# Mutating a minibinder against a Nocardia haemophore domain

The target was the haemophore haem-binding domain-containing protein from Nocardia.

Target sequence: MRKTILVSAAFATVISGYTLVSASAASAADRAASCAEIVKISTKFNSDIDALNGDDPQYTAKLKTVYKGTSASFTDVAAKSDDGELKRTINTAADQMNRLSSESDEVFLKTPQDKNSEFMQALVKLDNACPTA

Starting binder: NEEEEEEEVEEKLKKLKREVPWLYGIMMPYLQRIPKGKRYLIKEFVDELIKDYEEYKEKGELDKFAEKLLERLKKIEEKVKKE

However plausible, all structures and binding effects described here were computed, not measured.

## G25→L

Binder G25, in helix 2, made a backbone hydrogen bond to target N46. With G25→L, the predicted hold on the target loosened greatly. No reliable pose emerged, suggesting that the helix lay too close to the target to admit leucine.

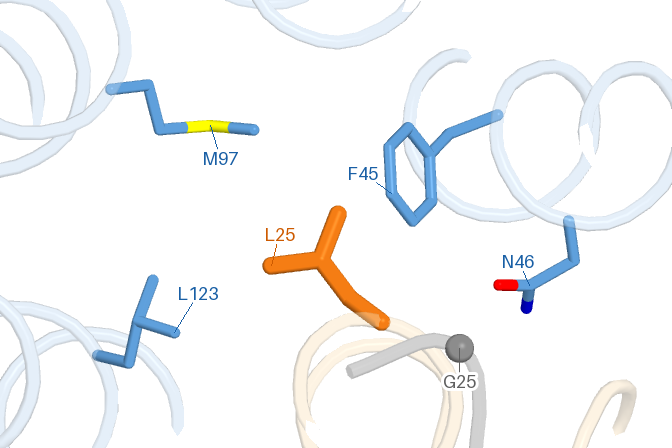
G25→L near target F45, N46 and L123, with the old side chain gray, the new one orange and target residues blue. Only one of the repeated predictions is pictured each time, with dashes for its possible hydrogen bonds; a bond that most other predictions lack is treated as absent in the text.

## L70→T

Binder L70, in helix 4, rested against target P112 through K115 and S117. L70→T was predicted to roughly preserve affinity and was not kept. Threonine only grazed that loop, so extensive packing there seemed dispensable.

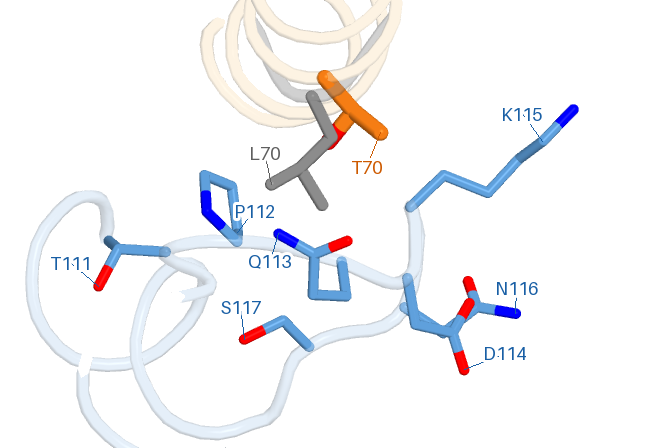
L70→T beside target residues T111 through S117.

## M28→V

Binder M28, in helix 2, just brushed target I49. Carrying M28→V, the binder formed a stronger predicted interaction, and this mutant became the working design. Valine packed against I49, displacing binder P29 as its partner. The compact, branched side chain probably fitted better than flexible methionine.

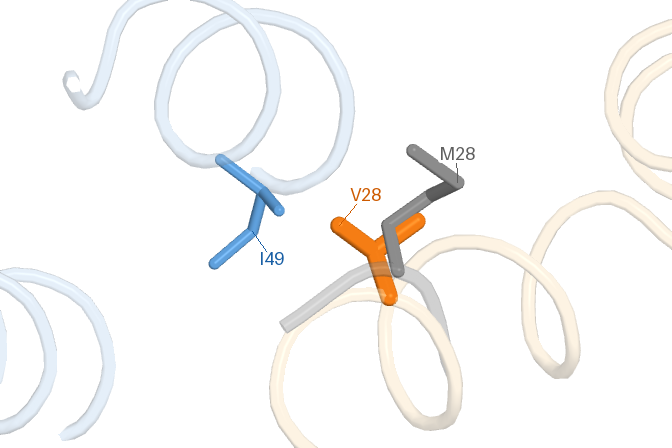
M28→V beside target I49.

## R33→M

Binder R33, in helix 2, hydrogen-bonded to the backbone of target L109. With R33→M, the modelled hold tightened greatly, and the mutation was kept. Methionine lay against target Y59 and L109, a patch that apparently favored a nonpolar chain. The pose also shifted: binder Q32 gained hydrogen bonds to the backbone of target I49 and L52, while binder Y53 lost its bond to target D127.

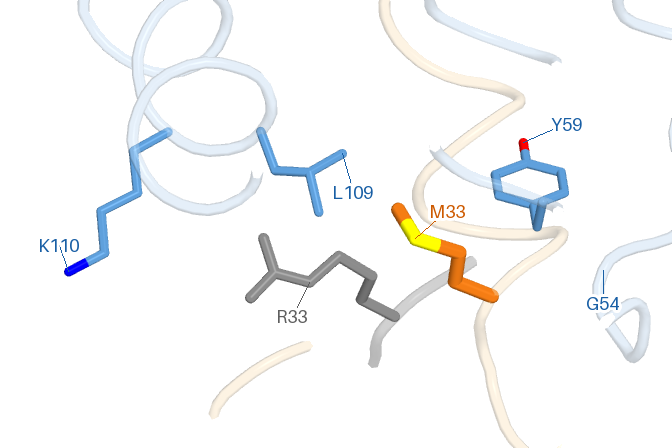
R33→M near target Y59 and L109.

## L70→I

Binder L70 now touched target Q113 and K115. L70→I was classed as roughly affinity-preserving in the prediction and was set aside. Isoleucine also reached target M120, but binder W22 lost contacts, including its hydrogen bond to target D127, so gains and losses may have cancelled.

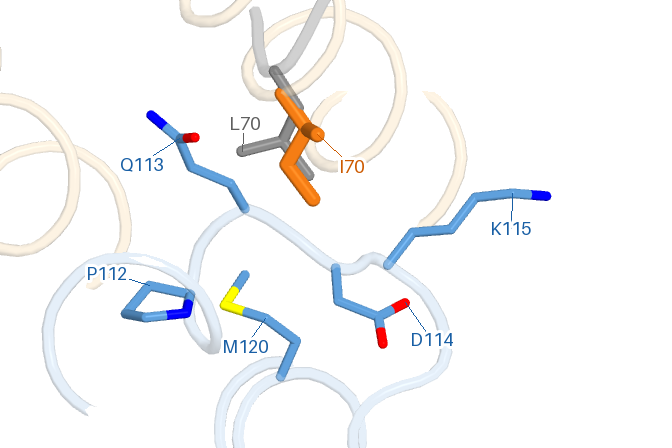
L70→I near target Q113, K115 and M120.

## G25→A/I26→A/M33→L

In helix 2, binder G25 bonded to target N46, I26 contacted target F119 and L123, and M33 met target Y59 and L109. This mutant's computed interaction was far weaker than the working design's, with no dependable pose. Crowding at position 25 or a cavity at 26 could have been responsible, but no mutation was isolated.

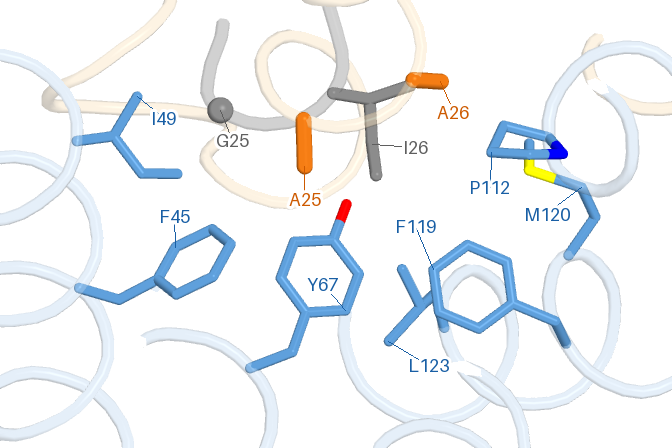
G25→A and I26→A near target F45, I49, F119 and L123.

## E7→K

Binder E7, in helix 1, had no lasting contact with the target. With E7→K, the predicted hold loosened sharply. Lysine made none either, so the contacts did not explain the loss.

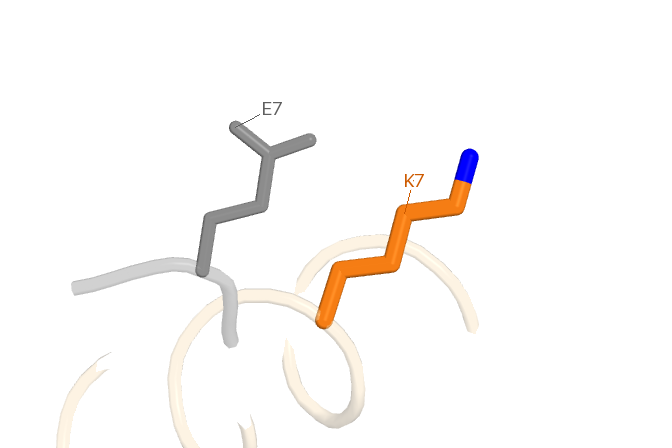
E7→K, with the old binder laid onto the new pose and no target residue close enough to draw.

## R39→K

Binder R39, in helix 3, formed a salt bridge with target D55. R39→K was predicted to lower affinity greatly. The bridge disappeared, the pose shifted, and binder P21, W22 and P29 each lost a contact. Lysine kept the charge but perhaps lacked arginine's reach and hydrogen-bonding geometry.

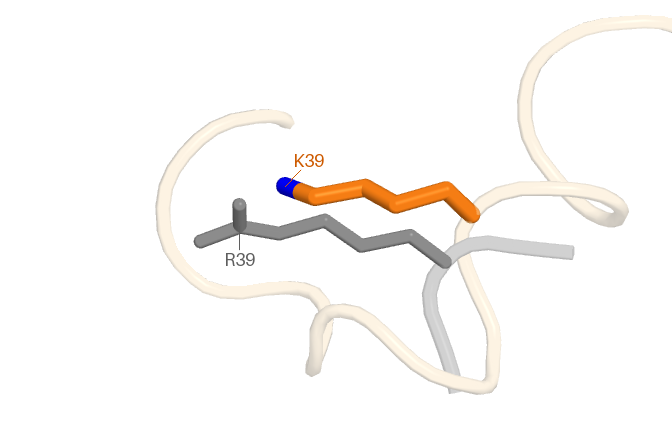
R39→K, with the old binder laid onto the new pose and no target residue near enough to show.

## L70→K

Binder L70 lay against target Q113 and K115. Carrying L70→K, the binder had a far weaker modelled interaction than the working design. Its placement became uncertain, possibly because a positive charge sat poorly beside target K115.

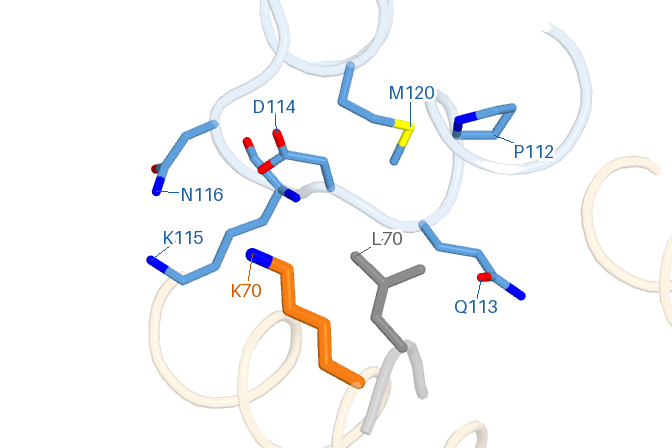
L70→K laid onto the earlier design's pose, near target Q113, K115 and M120.

## E77→K

Binder E77, in helix 4, hydrogen-bonded to target Q113. With E77→K, the computed hold loosened greatly, and no trustworthy pose remained. Lysine cannot accept a hydrogen bond as glutamate does, although the charge reversal may also have mattered.

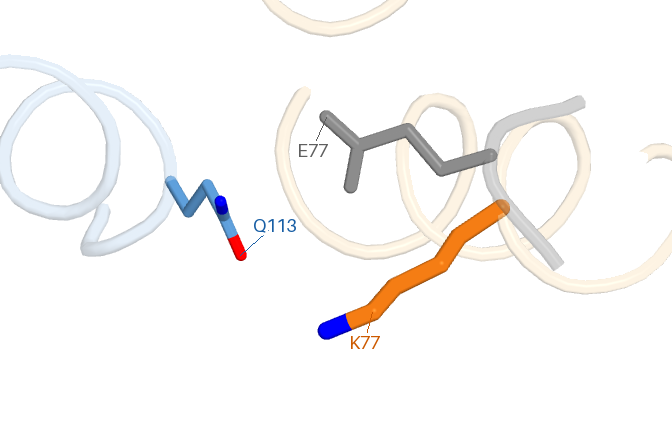
E77→K beside target Q113.

## W22→F/D63→E/L70→I

Binder W22, in helix 2, touched target M120, L123 and V124 and hydrogen-bonded to target D127. In helix 4, D63 had no persistent partner, and L70 met target Q113 and K115. The mutant was predicted to enhance affinity and became the working design.

Phenylalanine settled among target I38, S42, F45, F74, L123, L126 and D127, with a backbone hydrogen bond to the last. Binder E63 reached target V124, and I70 added target M120, while binder M33 lost target L109. The smaller ring plausibly entered a largely hydrophobic pocket that tryptophan had not, but its contribution was never tested alone.

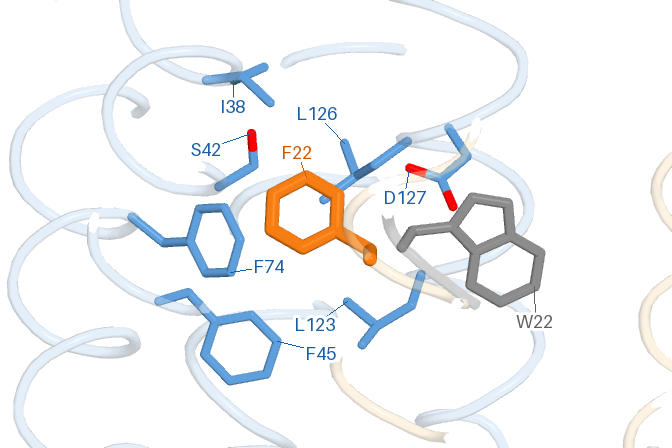
W22→F among target I38, F45, F74, L123 and L126.

## P21→I/R39→T/I70→V

Binder P21, at the start of helix 2, touched target S42 and bonded through its backbone to target N46. R39 now only skimmed target D55, and I70 contacted target Q113, K115 and M120. This mutant's predicted interaction was far weaker than the working design's. Isoleucine kept proline's contacts and added target T43 and T132, but threonine left D55 and valine lost M120. Losing proline's rigidity was one possible cause among several.

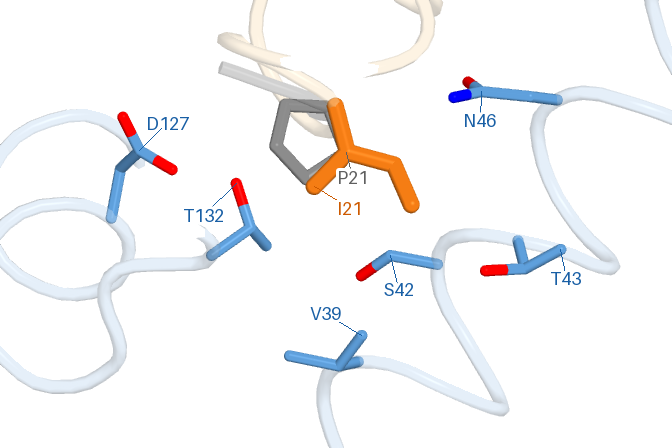
P21→I near target S42, T43, N46 and T132.

## R18→V/V28→A/E63→D

Binder R18, in helix 1, made a backbone hydrogen bond to target T132, while V28 touched target I49 and E63 touched target V124. With these mutations, the modelled hold was essentially unchanged, and none was kept. The backbone bond survived, but both shortened side chains at 28 and 63 only grazed their partners. Binder Q32 gained contact with I49, perhaps compensating.

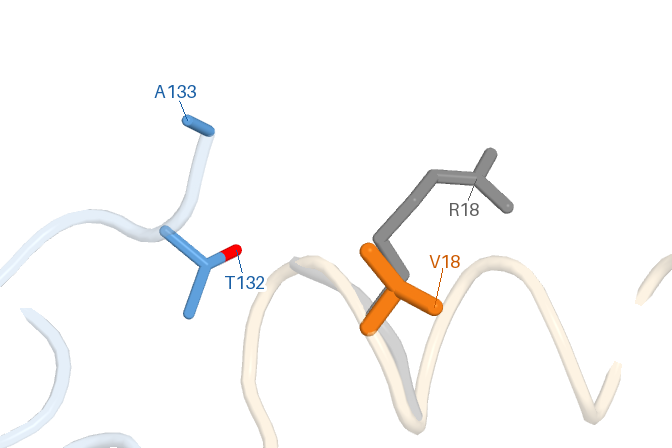
R18→V beside target T132 and A133.

## P21→A

Binder P21 sat against target S42 and hydrogen-bonded to target N46. P21→A was computed to lower affinity greatly, leaving no credible pose. Proline probably fixed the start of helix 2 and so positioned binder F22, a reading that also fitted the mutant containing P21→I.

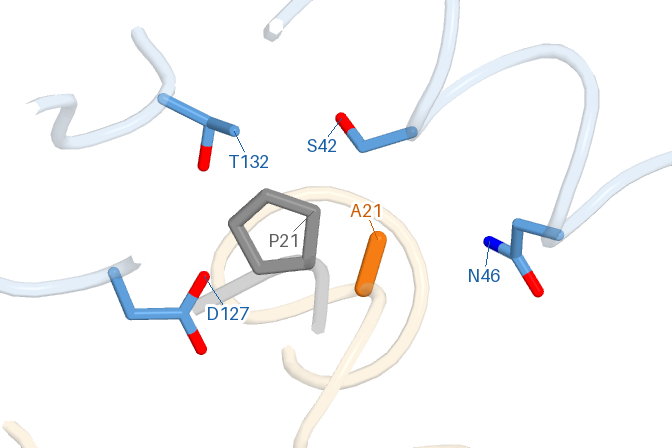
P21→A near target S42, N46, D127 and T132.

## Q32→N

Binder Q32, in helix 2, hydrogen-bonded to target Y59 and the backbone of target I49 and L52. Carrying Q32→N, the binder roughly matched the working design in predicted strength, and the mutation was dropped. The shorter amide kept only the Y59 bond. New packing by binder F22, L23 and Y30 may have offset the loss.

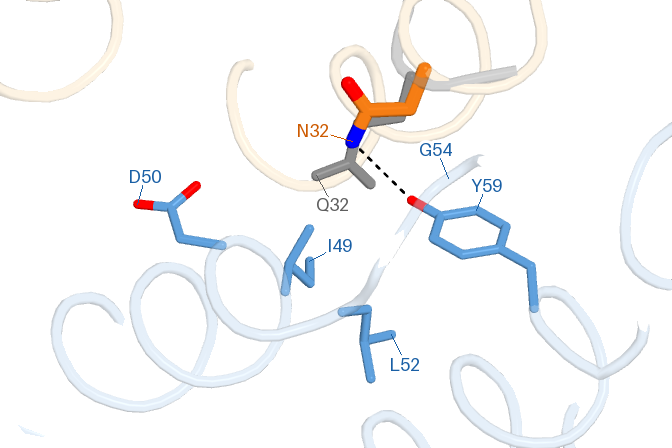
Q32→N near target I49, L52 and Y59.

## V20→T/F22→L/K36→H

Binder V20, in a loop, touched target D127, F22 occupied the pocket, and K36, in another loop, formed a salt bridge with target D55. With these mutations, the predicted hold loosened. Threonine hydrogen-bonded to D127, histidine made only a hydrogen bond to D55, and leucine lost target I38 and L123. An underfilled pocket or the missing salt bridge could each have contributed.

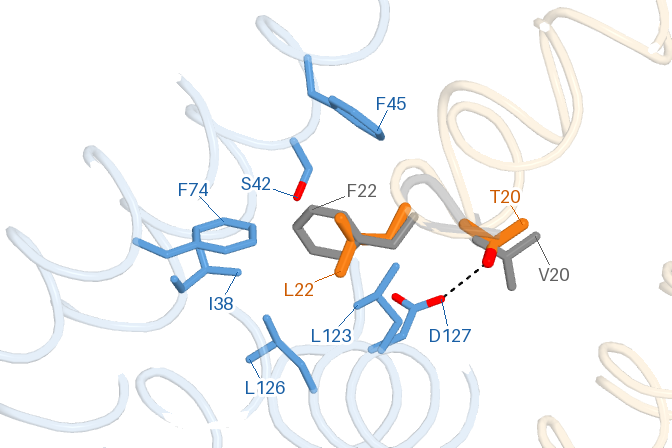
F22→L and V20→T near target I38, F45, L123 and D127.

## I26→M

Binder I26 nestled against target F119, M120 and L123. I26→M was expected to leave affinity about the same and was not adopted. Methionine exchanged F119 for target P112 and retained the others, suggesting that this patch accepted more than one hydrophobic shape.

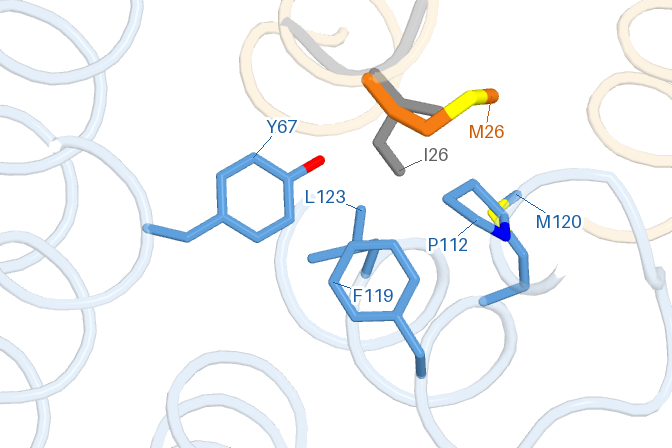
I26→M near target P112, F119, M120 and L123.

## I70→H

Binder I70 contacted target Q113, K115 and M120. Carrying I70→H, the binder had a far weaker computed interaction than the working design. Histidine traded M120 for target D114, and binder R18, L62 and E63 each lost a contact. Since small threonine had been tolerated earlier, the trouble was probably polar bulk.

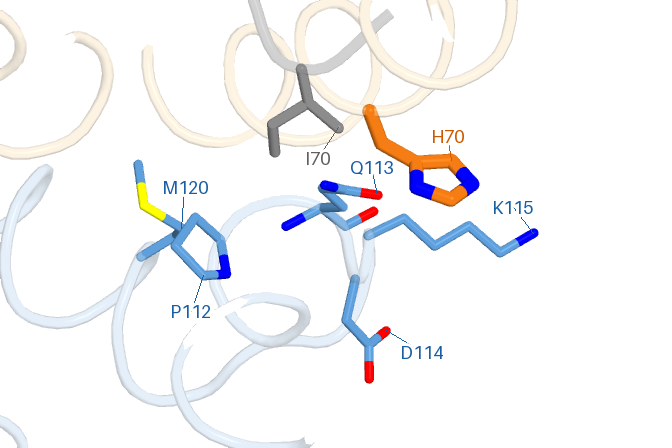
I70→H near target Q113, D114, K115 and M120.

## R18→N

Binder R18 hydrogen-bonded through its backbone to target T132. With R18→N, the predicted hold barely changed, and the working design stood. Asparagine kept the bond, as valine had, so the side chain seemed to matter little.

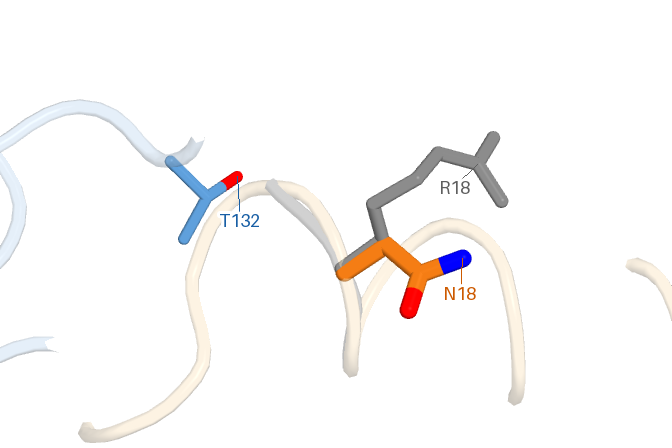
R18→N beside target T132.

## The final design

The best design carried W22→F/M28→V/R33→M/D63→E/L70→I. It was predicted to bind far more strongly than the starting binder, through a confidently modelled interface.

Final sequence: NEEEEEEEVEEKLKKLKREVPFLYGIMVPYLQMIPKGKRYLIKEFVDELIKDYEEYKEKGELEKFAEKLIERLKKIEEKVKKE

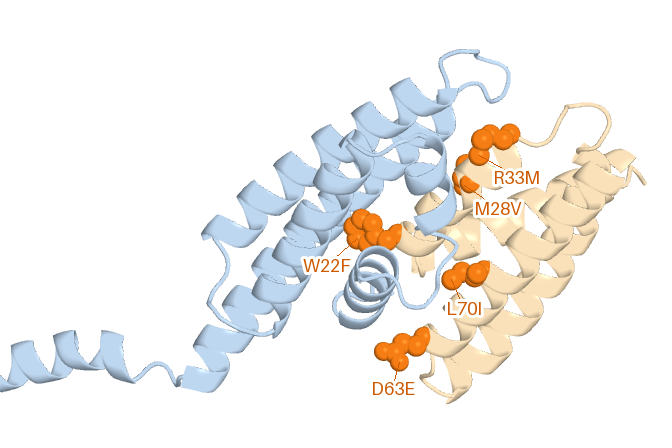
The final complex, with the target pale blue, the binder pale orange and side chains that differ from the start as orange spheres.

## What the target wanted

The predictions favored a largely hydrophobic face on binder helix 2: phenylalanine at 22 in the pocket lined by target I38, F45, F74, L123 and L126, isoleucine or methionine at 26, valine at 28 against target I49, and methionine at 33 against target Y59. Binder P21 and G25, both bonded through the backbone to target N46, were best left alone.

Around this core, binder K17 and K36 paired with target D50 and D55, and position 32 offered an amide to target Y59. Binder position 18 tolerated varied side chains, while 70 accepted leucine, isoleucine or threonine. The predictions disfavored bulk at binder position 25, histidine or lysine at 70, and lysine in place of binder E7, R39 or E77.